# Substitutions in an antibody Fv against a DUF3888 protein

How do you grip the place where a helix runs out into a loop? On this DUF3888 domain-containing protein from Bacillaceae, the site mixes exposed backbone, aromatic rings and charges of both signs, with a strand alongside. A binder must cover the greasy parts without leaving the polar ones unpaired. All structures and outcomes here are computed, and none has been checked by experiment.

Target sequence: MKIEKKKIATVGSEVVLEQAFLRAIGKEILDATKTFYGESKLFHSQRIINIDRDEFDDKYDITIQIITYERARMPPYGFDTITLLIPGFQVVKYDHKDVSDISKIPVETH

Starting Fv: VH: EVQLQESGAELVRPGTSVKMSCKAAGYTFTKHPIGWVKQRPGHGLEWIGDILQQFRAINYNEKFKGKATLTADTSSSTAYMQLSSLTSEDSALYYCARRMPKGRYTYDYWGQGTLVTVSA VL: DIVMTQSPASLSASVGETVTITCRASENINNYLTWYQQKQGKSPQLLVYNANNLFEGVPSRFSGSGSGTQFSLKINSLQPEDFGSYYCQHSYPLPVTFGTGTKLEIK

The predicted pose of the binder on its target:
Amino acid sequence: MKIEKKKIATVGSEVVLEQAFLRAIGKEILDATKTFYGESKLFHSQRIINIDRDEFDDKYDITIQIITYERARMPPYGFDTITLLIPGFQVVKYDHKDVSDISKIPVETH
Amino acid sequence: EVQLQESGAELVRPGTSVKMSCKAAGYTFTKHPIGWVKQRPGHGLEWIGDILQQFRAINYNEKFKGKATLTADTSSSTAYMQLSSLTSEDSALYYCARRMPKGRYTYDYWGQGTLVTVSA
Amino acid sequence: DIVMTQSPASLSASVGETVTITCRASENINNYLTWYQQKQGKSPQLLVYNANNLFEGVPSRFSGSGSGTQFSLKINSLQPEDFGSYYCQHSYPLPVTFGTGTKLEIK
């Protein structure tokens, strides 16, 4: 049996879907950074860097990258990744790397 | 109401391992990371690390990587620290402490300490 | 690693006096400075977080100040229960480190 999937994609649609998803999980990202940093932490440049599907359970691991900073975008910076399980949006992994110079962070344009 | 009860004193030989416990009561265990601090007479306080049991994440002071292993059992509200390859340098009082939800890595409630004595 | 240096290392004072303990960080830590009290044979107890915020239940005679690399803990009108050791700790970035300690003794 041949099942042909319709090609549904434009470059703009993919970016908009990512932005909408990141907005929908904003609370989970904020809560994760708050737990890691011990209170509210400023961040920007959130992006999805990986999506893995569990073949057994229809569960997804989604890895989000962010850059954390101090007031006025000052150092110290954090180059952090957060892994969420879908469904449920449970945070299951938090990786942190200190970066002293933001120009050395491979962000946004990567 | 918040209480951290640490396991009793340990007298151990060099080259062995010891595992101590920190049982939490009076709050939701998974909402507050647990830190571990070493105190020796004349050497002040040294931060060993902090376990974020909600995320199964651990921050180690690099000085204690390979020496200390932090774990937690959320079903019993208990954090653990294992020290390996013990030497006389490891003889100290070891505290567990709860992370406050404010003040970054600030610890609001501390256990009574576990005294470890490494003696040949 | 950030080095936290306290002064004085020890201090003698009478009940009713006002004392100030200082803490210096080897590099900027913004306001991420915590103060603990440790009485002889007891666990540390939180006094101040984020440089100037009093922890709940801590008497108002305690106050913290400073930012950047220079911080102070002030104790107005010392009480008998205030004698013991005082430690500063920077709370971010990691690894967090403690100050060298200040022992406050009764004169």

Numbering is sequential along each chain, not by an antibody scheme. On the target, the helix includes Asp31 to Tyr37, the loop Gly38 to Lys41, and the strand Val91 to Tyr94. Each variant is built on, and compared with, the incumbent, meaning the best design so far.

## VH Phe55 to Tyr and VH Met100 to Ser

This pair is evaluated for its effect on binding, and the prediction is strongly unfavorable. VH Phe55 rests against target Ala32, Thr35 and Val91, while VH Met100 only grazes target Gly38. Adding a hydroxyl and shortening a peripheral side chain look mild, yet the variant has no reliable placement on the target. The old contacts don't explain that.

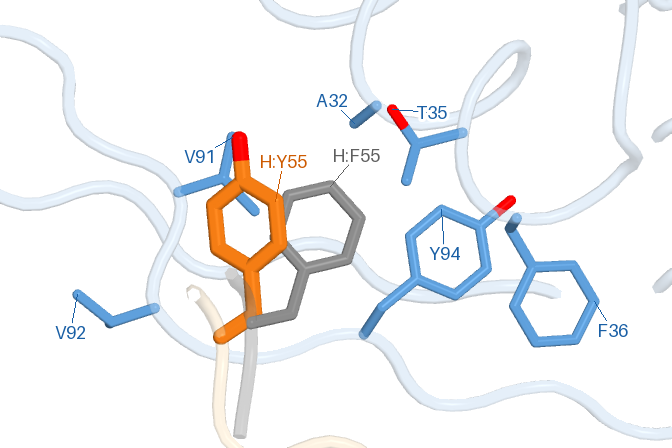
VH Phe55 to Tyr, overlaid on the incumbent's pose near target Ala32, Thr35 and Val91, with the old side chain gray, the new one orange and target residues blue. Dashes in these pictures mark polar contacts in a single prediction; the text follows the consensus of the predictions, so the two can differ.

## VH Lys102 to His and VL Phe55 to Ala

The predicted affinity of this variant comes out far behind the incumbent's. VH Lys102 hydrogen-bonds to target Gly38 backbone to backbone, which histidine could also do in principle. VL Phe55 has no steady target contact, though losing its ring might disturb the Fv itself. The docking becomes too uncertain to tell.

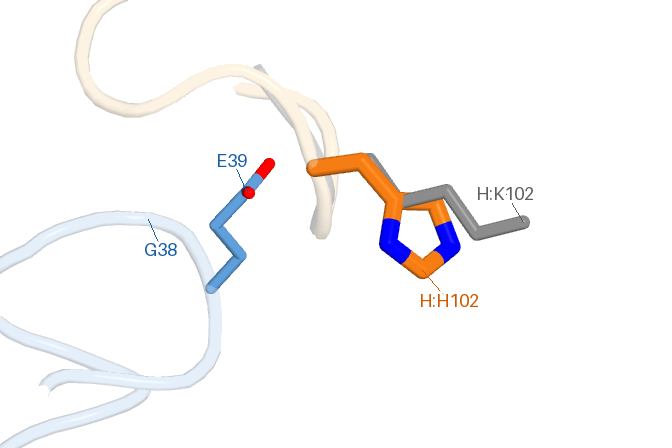
VH Lys102 to His, overlaid on the incumbent's pose beside target Gly38 and Glu39.

## VH Leu52 to Gly and VH Asn59 to Thr

For this variant, predicted affinity declines sharply. VH Leu52 covers target Thr35 and Phe36, and VH Asn59 also leans on Phe36. No dependable complex emerges, perhaps because the smaller replacements uncover the helix and glycine loosens CDR-H2.

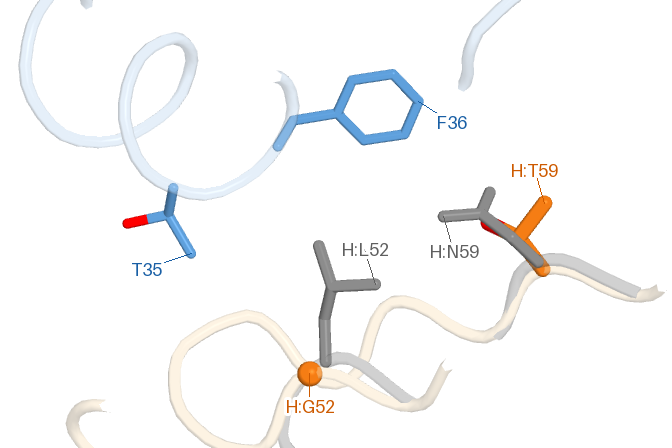
VH Leu52 to Gly and Asn59 to Thr, overlaid on the incumbent's pose at target Thr35 and Phe36.

## VH Phe55 to Tyr, VH Met100 to Ser and VH Lys102 to His

The modelled complex with these substitutions is likely much looser than the incumbent's. They alter the ring against the target helix and both CDR-H3 residues beside target Gly38. Again the binding geometry is unresolved, so the histidine does not rescue the first pair.

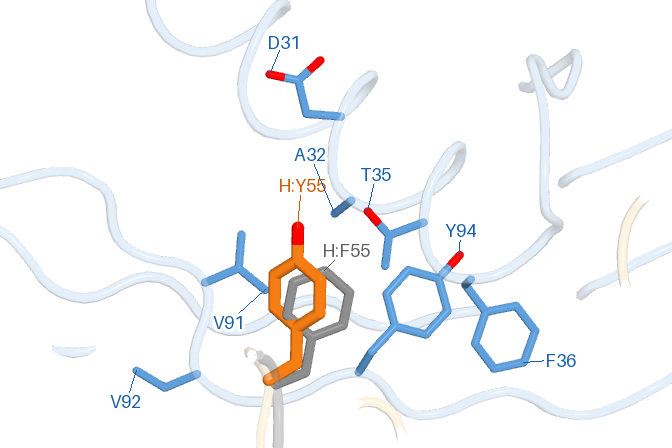
VH Phe55 to Tyr, overlaid on the incumbent's pose among target Ala32, Thr35, Val91 and Tyr94.

## VH Leu52 to Met and VH Arg104 to Ser

Bearing these substitutions, the Fv is predicted to bind far less strongly. VH Arg104 lies along target Tyr37 and Glu39 and hydrogen-bonds to their backbone and that of Ser40. Serine would remove a like charge near target Lys41, but lacks arginine's reach. That loss is a plausible cause, though methionine also changes the helix contact and the new arrangement is unclear.

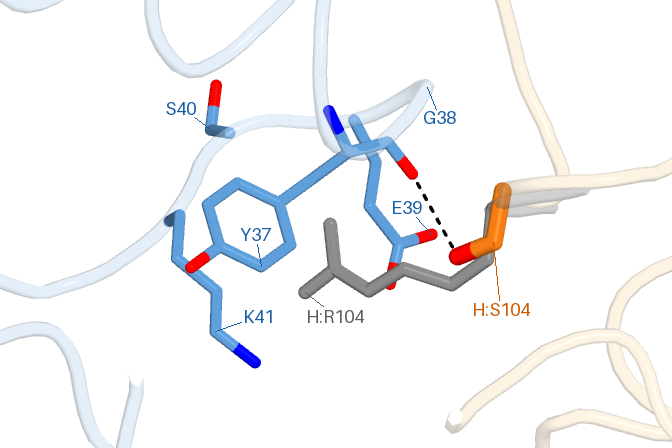
VH Arg104 to Ser beside target Tyr37 through Lys41.

## VH Arg99 to Asn, VH Gly103 to Asn and VL Leu94 to Val

This variant is a drop, predicted to bind much worse. VH Arg99 hydrogen-bonds to the backbone of target Thr35 and Phe36, where the helix's last turn offers free carbonyls. Asparagine is probably too short to stand in. VH Gly103's backbone bond to target Glu39 is also at risk, while VL Leu94 merely brushes target Asp98. There is no trustworthy structure to separate these effects.

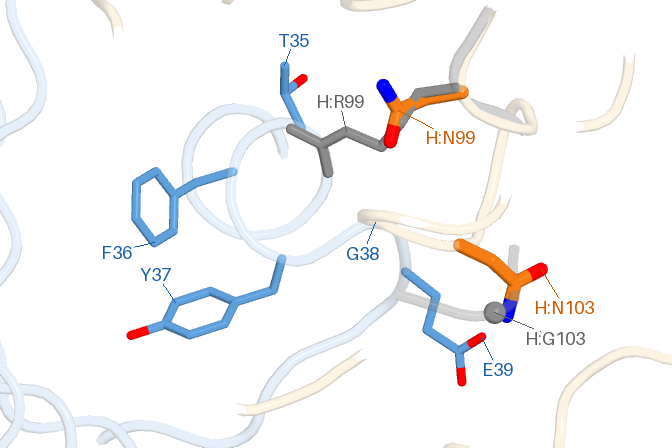
VH Arg99 to Asn and Gly103 to Asn, overlaid on the incumbent's pose along target Thr35 through Glu39.

## VH Pro33 to Tyr, VH Gly103 to Asn and VL Pro93 to Arg

The computed call on this combination is unfavorable. VH Tyr33 settles against target Phe36, where proline only skimmed Thr35, and VL Arg93 trades target Pro76 for Asp98. VH Phe55 gains contact with target Lys93 and a backbone bond to Tyr94, and VH Arg104 forms a salt bridge with target Glu70.

However, VH Asn103 loses glycine's bond to target Glu39, VH Leu52 leaves the helix, and VH Arg99 loses its bond to target Thr35. The new contacts apparently do not repay those losses.

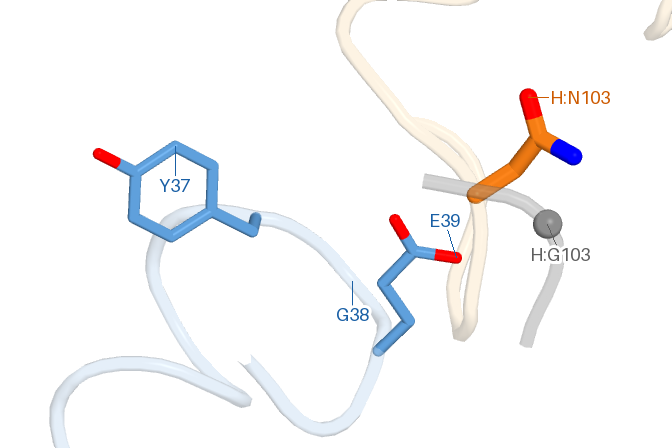
VH Gly103 to Asn beside target Tyr37, Gly38 and Glu39.

## VH Asn59 to Pro and VH Arg99 to Met

Set against the incumbent, this variant's predicted affinity falls far short, and its position on the target is uncertain. Methionine has much of arginine's length but cannot donate hydrogen bonds to the backbone of target Thr35 and Phe36. Proline may also distort the VH segment next to Phe36.

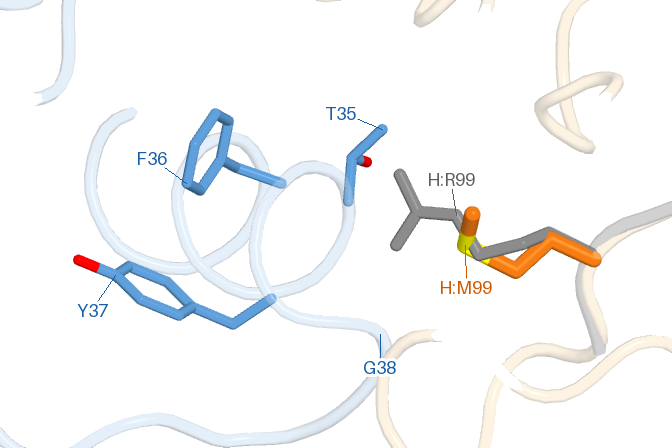
VH Arg99 to Met, overlaid on the incumbent's pose at target Thr35 through Gly38.

## VH Gly103 to Arg and VL Tyr92 to Lys

With this pair, expected affinity drops steeply. VL Tyr92 presents a flat ring to target Tyr37 and Pro76, whereas lysine would bring a flexible cation near target Lys41. Arginine could crowd the spot where VH Gly103 meets target Glu39. Both explanations are inferences, since no clear binding mode appears.

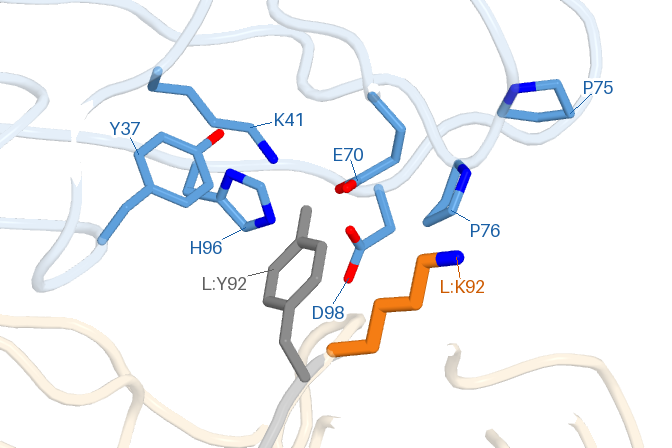
VL Tyr92 to Lys near target Tyr37, Lys41 and Pro76.

## VH Pro33 to Gln and VH Phe55 to Tyr

The complex carrying this pair is predicted to be tighter than the incumbent's. VH Gln33 hydrogen-bonds to the backbone of target Phe36, which proline cannot do. VH Tyr55 keeps the contacts with target Ala32, Thr35 and Val91, and adds packing and a backbone-to-backbone bond with Tyr94.

VH Ala57 now meets target Phe36, and VH Gly103 gains a backbone bond to target Gly38, while VH Leu52 and Tyr105 give up their packing against the helix. Tyr55 also appeared in losing variants, so its value may depend on its partners, perhaps Gln33. Both substitutions carry forward into the new incumbent.

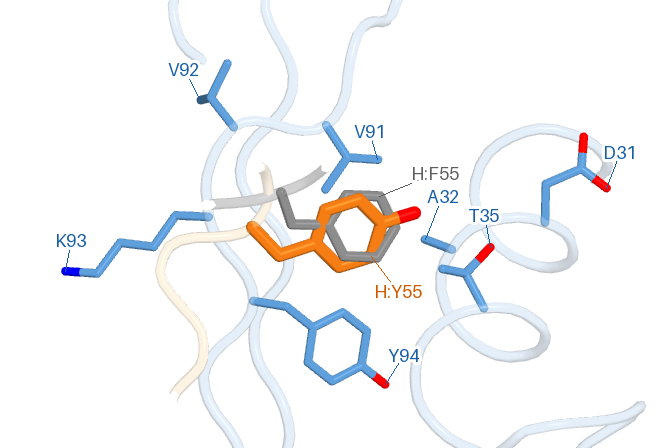
VH Phe55 to Tyr among target Ala32, Thr35, Val91 and Tyr94.

## VH Leu52 to Phe, VH Tyr55 to Gln and VH Arg99 to Tyr

So substituted, the Fv is expected to bind much more weakly, with no settled orientation. Glutamine removes the ring spanning the target's helix and strand, and tyrosine is unlikely to reproduce VH Arg99's backbone bonds. VH Leu52 by now scarcely reaches target Thr35, and enlarging it does not compensate.

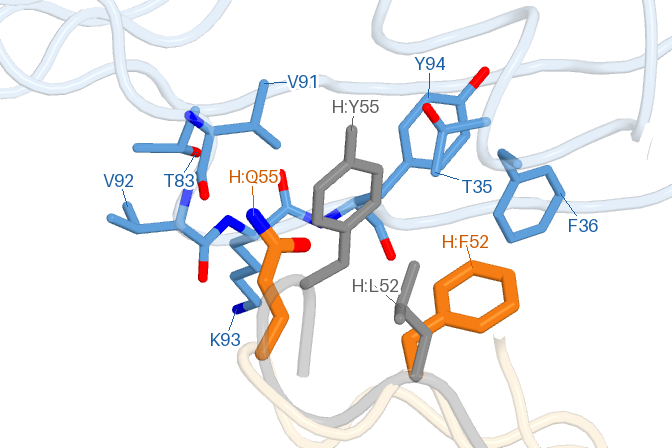
VH Tyr55 to Gln and Leu52 to Phe, overlaid on the incumbent's pose near target Thr35, Phe36 and Val91 through Tyr94.

## VH Tyr55 to Leu and VH Gly103 to Ser

Drop this one, as its predicted binding is far worse. Leucine stays hydrophobic but lacks VH Tyr55's broad face against target Ala32, Thr35, Val91 and Tyr94. Even serine might disturb the turn that lets VH Gly103 bond to target Gly38 and Glu39. The docking is too doubtful to assign blame.

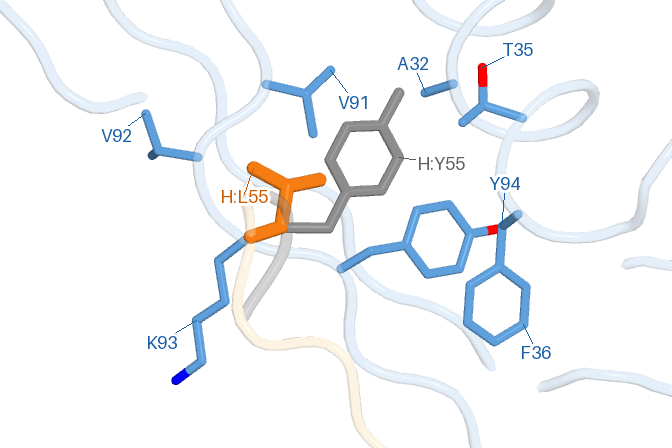
VH Tyr55 to Leu, overlaid on the incumbent's pose by target Ala32, Thr35, Val91 and Tyr94.

## VH Tyr105 to Lys and VL Leu94 to Tyr

The predicted effect of this pair on binding is heavily unfavorable. VH Tyr105 hydrogen-bonds to the backbone of target Phe36. Lysine is also a donor, but is floppier and costly to bury. VL Leu94, only just reaching target Asp98, becomes bulkier. Either might explain why no convincing complex forms.

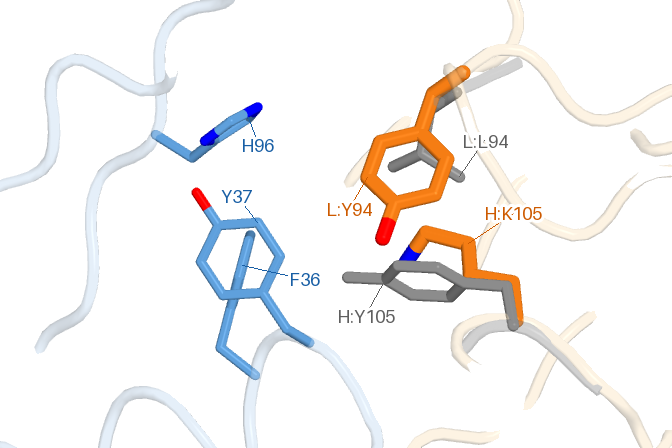
VL Leu94 to Tyr and VH Tyr105 to Lys, overlaid on the incumbent's pose near target Phe36, Tyr37 and His96.

## VH Tyr55 to Val, VH Ala57 to Val and VH Tyr105 to Gln

In computed affinity, this variant trails the incumbent by a wide margin. Valine probably cannot span helix and strand as VH Tyr55 does, and may crowd target Phe36 where VH Ala57 fits. Glutamine may miss VH Tyr105's bond to that residue's backbone. The replacements' own contacts cannot be read reliably.

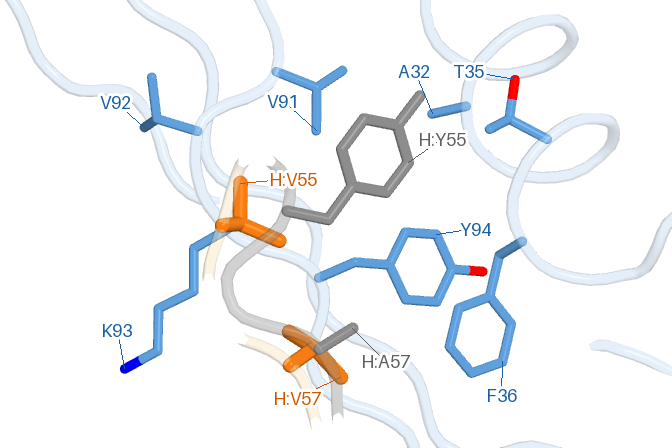
VH Tyr55 to Val and Ala57 to Val, overlaid on the incumbent's pose by target Thr35, Phe36, Val91 and Tyr94.

## VH Arg99 to Phe, VL Asn50 to Lys and VL Tyr92 to Met

Here predicted affinity declines greatly, and the Fv finds no definite seat. Phenylalanine offers no donor to the target helix, and methionine removes the ring against target Tyr37 and Pro76. Lysine looks complementary to target Glu39, but any attraction fails to offset the other changes, and VL Asn50 already hydrogen-bonds there.

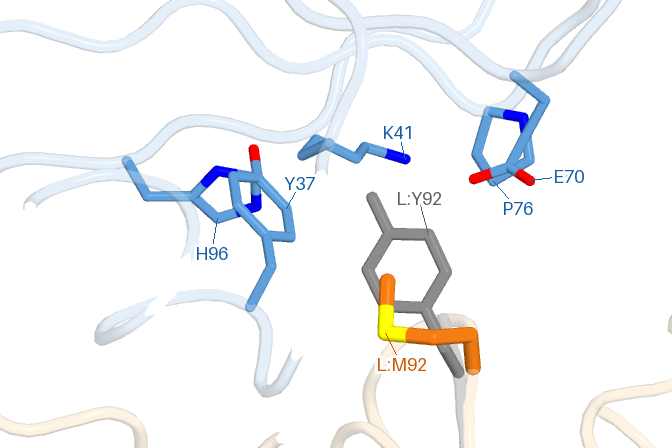
VL Tyr92 to Met, overlaid on the incumbent's pose near target Tyr37, Lys41 and Pro76.

## VH Gln54 to Ser, VH Met100 to Ser and VH Lys102 to His

With these substitutions, the modelled complex is likely tighter than the incumbent's. VH Ser54 lightly touches target Val91 and Val92, much as glutamine did, and VH Ser100 still grazes target Gly38. VH His102 only skirts Gly38 and Glu39, losing lysine's backbone bond, so these contacts don't explain the gain.

All three carry forward. The new incumbent differs from the earlier, much weaker Tyr55/Ser100/His102 variant only by VH Gln33 and Ser54, which shows how much context matters.

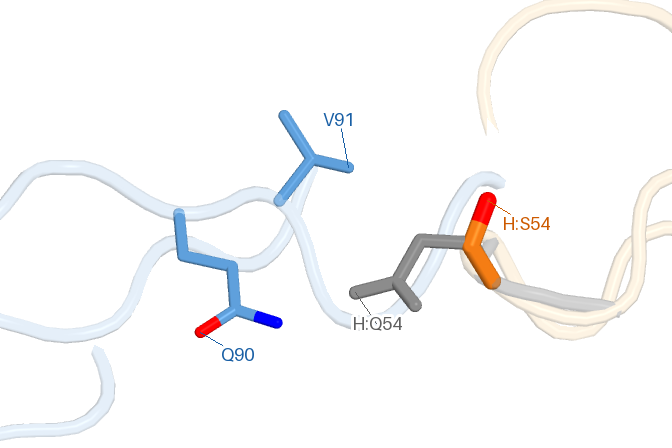
VH Gln54 to Ser beside target Gln90 and Val91.

## VH Arg99 to Ser and VL Asn30 to Lys

Carrying this pair, the Fv is predicted to bind far less tightly. VH Arg99 now lies against target Gly38 as well as bonding to the helix end, and serine is probably too short for either job. VL Asn30 hardly reaches target Glu70 in the incumbent. Lysine might pair with that acid, but no credible structure shows it.

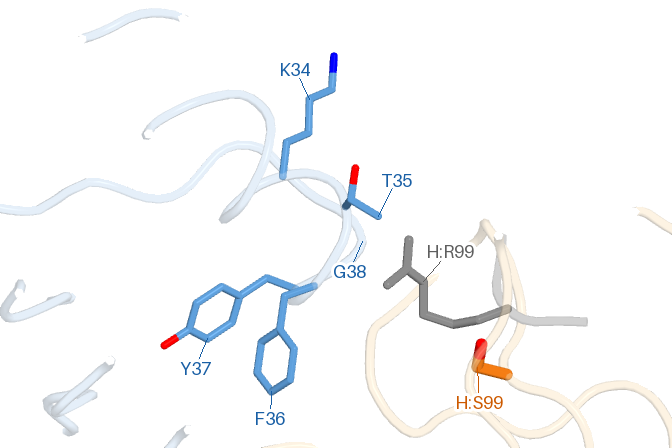
VH Arg99 to Ser at target Lys34 through Gly38.

## VH Tyr55 to Phe, VL Asn50 to Arg and VL Leu94 to His

This variant is a drop, with much worse predicted binding and an undetermined pose. In the incumbent, VH Tyr55 also hydrogen-bonds to target Thr35, presumably through the hydroxyl that phenylalanine lacks. Arginine may overshoot VL Asn50's bond to target Glu39, and histidine changes the marginal contact with target Asp98. The hydroxyl's own worth is not isolated.

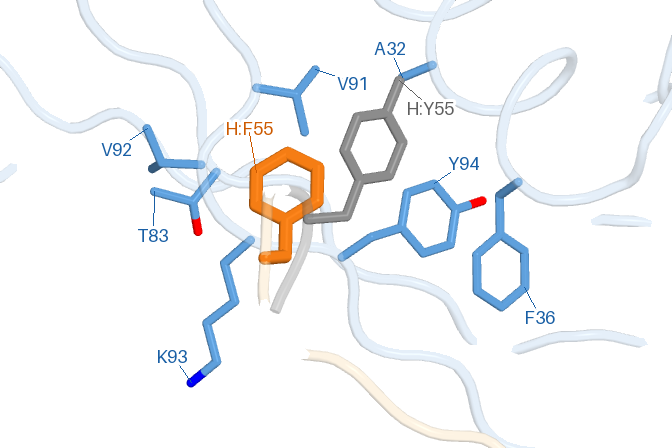
VH Tyr55 to Phe, overlaid on the incumbent's pose by target Ala32, Phe36, Val91 and Tyr94.

## The resulting design and what the target wants

The best design carries VH Pro33 to Gln, Gln54 to Ser, Phe55 to Tyr, Met100 to Ser and Lys102 to His, with VL unchanged. It is predicted to bind far better than the start, with moderate confidence in the interface.

Final Fv: VH: EVQLQESGAELVRPGTSVKMSCKAAGYTFTKHQIGWVKQRPGHGLEWIGDILQSYRAINYNEKFKGKATLTADTSSSTAYMQLSSLTSEDSALYYCARRSPHGRYTYDYWGQGTLVTVSA VL: DIVMTQSPASLSASVGETVTITCRASENINNYLTWYQQKQGKSPQLLVYNANNLFEGVPSRFSGSGSGTQFSLKINSLQPEDFGSYYCQHSYPLPVTFGTGTKLEIK

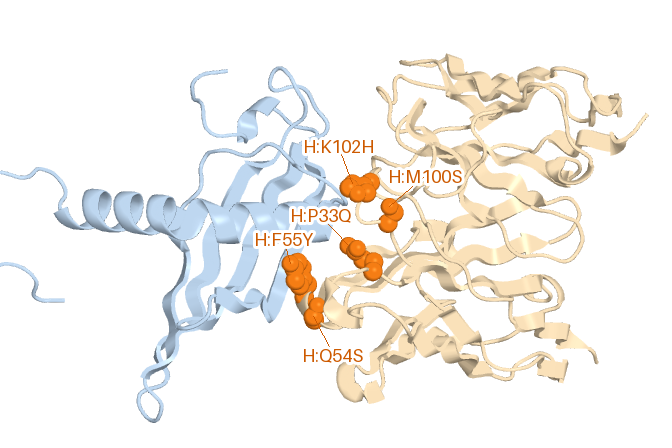
The whole final complex, with the target pale blue, the Fv pale orange and side chains that differ from the start as orange spheres.

Every variant changes several residues, so these preferences are inferred. Above all, the predictions favor hydrogen-bond donors that reach the target backbone at Thr35 and Phe36: VH Arg99, Gln33 and Tyr105. Along the target loop, they favor glycine at VH 103 and arginine at VH 104, despite nearby target Lys41.

Around that polar center, they favor aromatic faces. VH Tyr55 spans the target's helix and strand, VL Tyr92 covers target Tyr37 and Pro76 and bonds to Lys41, and VL Tyr32 meets target Glu70. Small or neutral residues complete the fit, with VH Ala57 at target Phe36, VL Pro93 at target Pro76 and VL Asn50 at target Glu39.

The predictions argue against replacing VH Arg99, adding a side chain at VH 103, stripping the rings at VH 55, VH 105 or VL 92, or adding positive charge just because a target acid is nearby.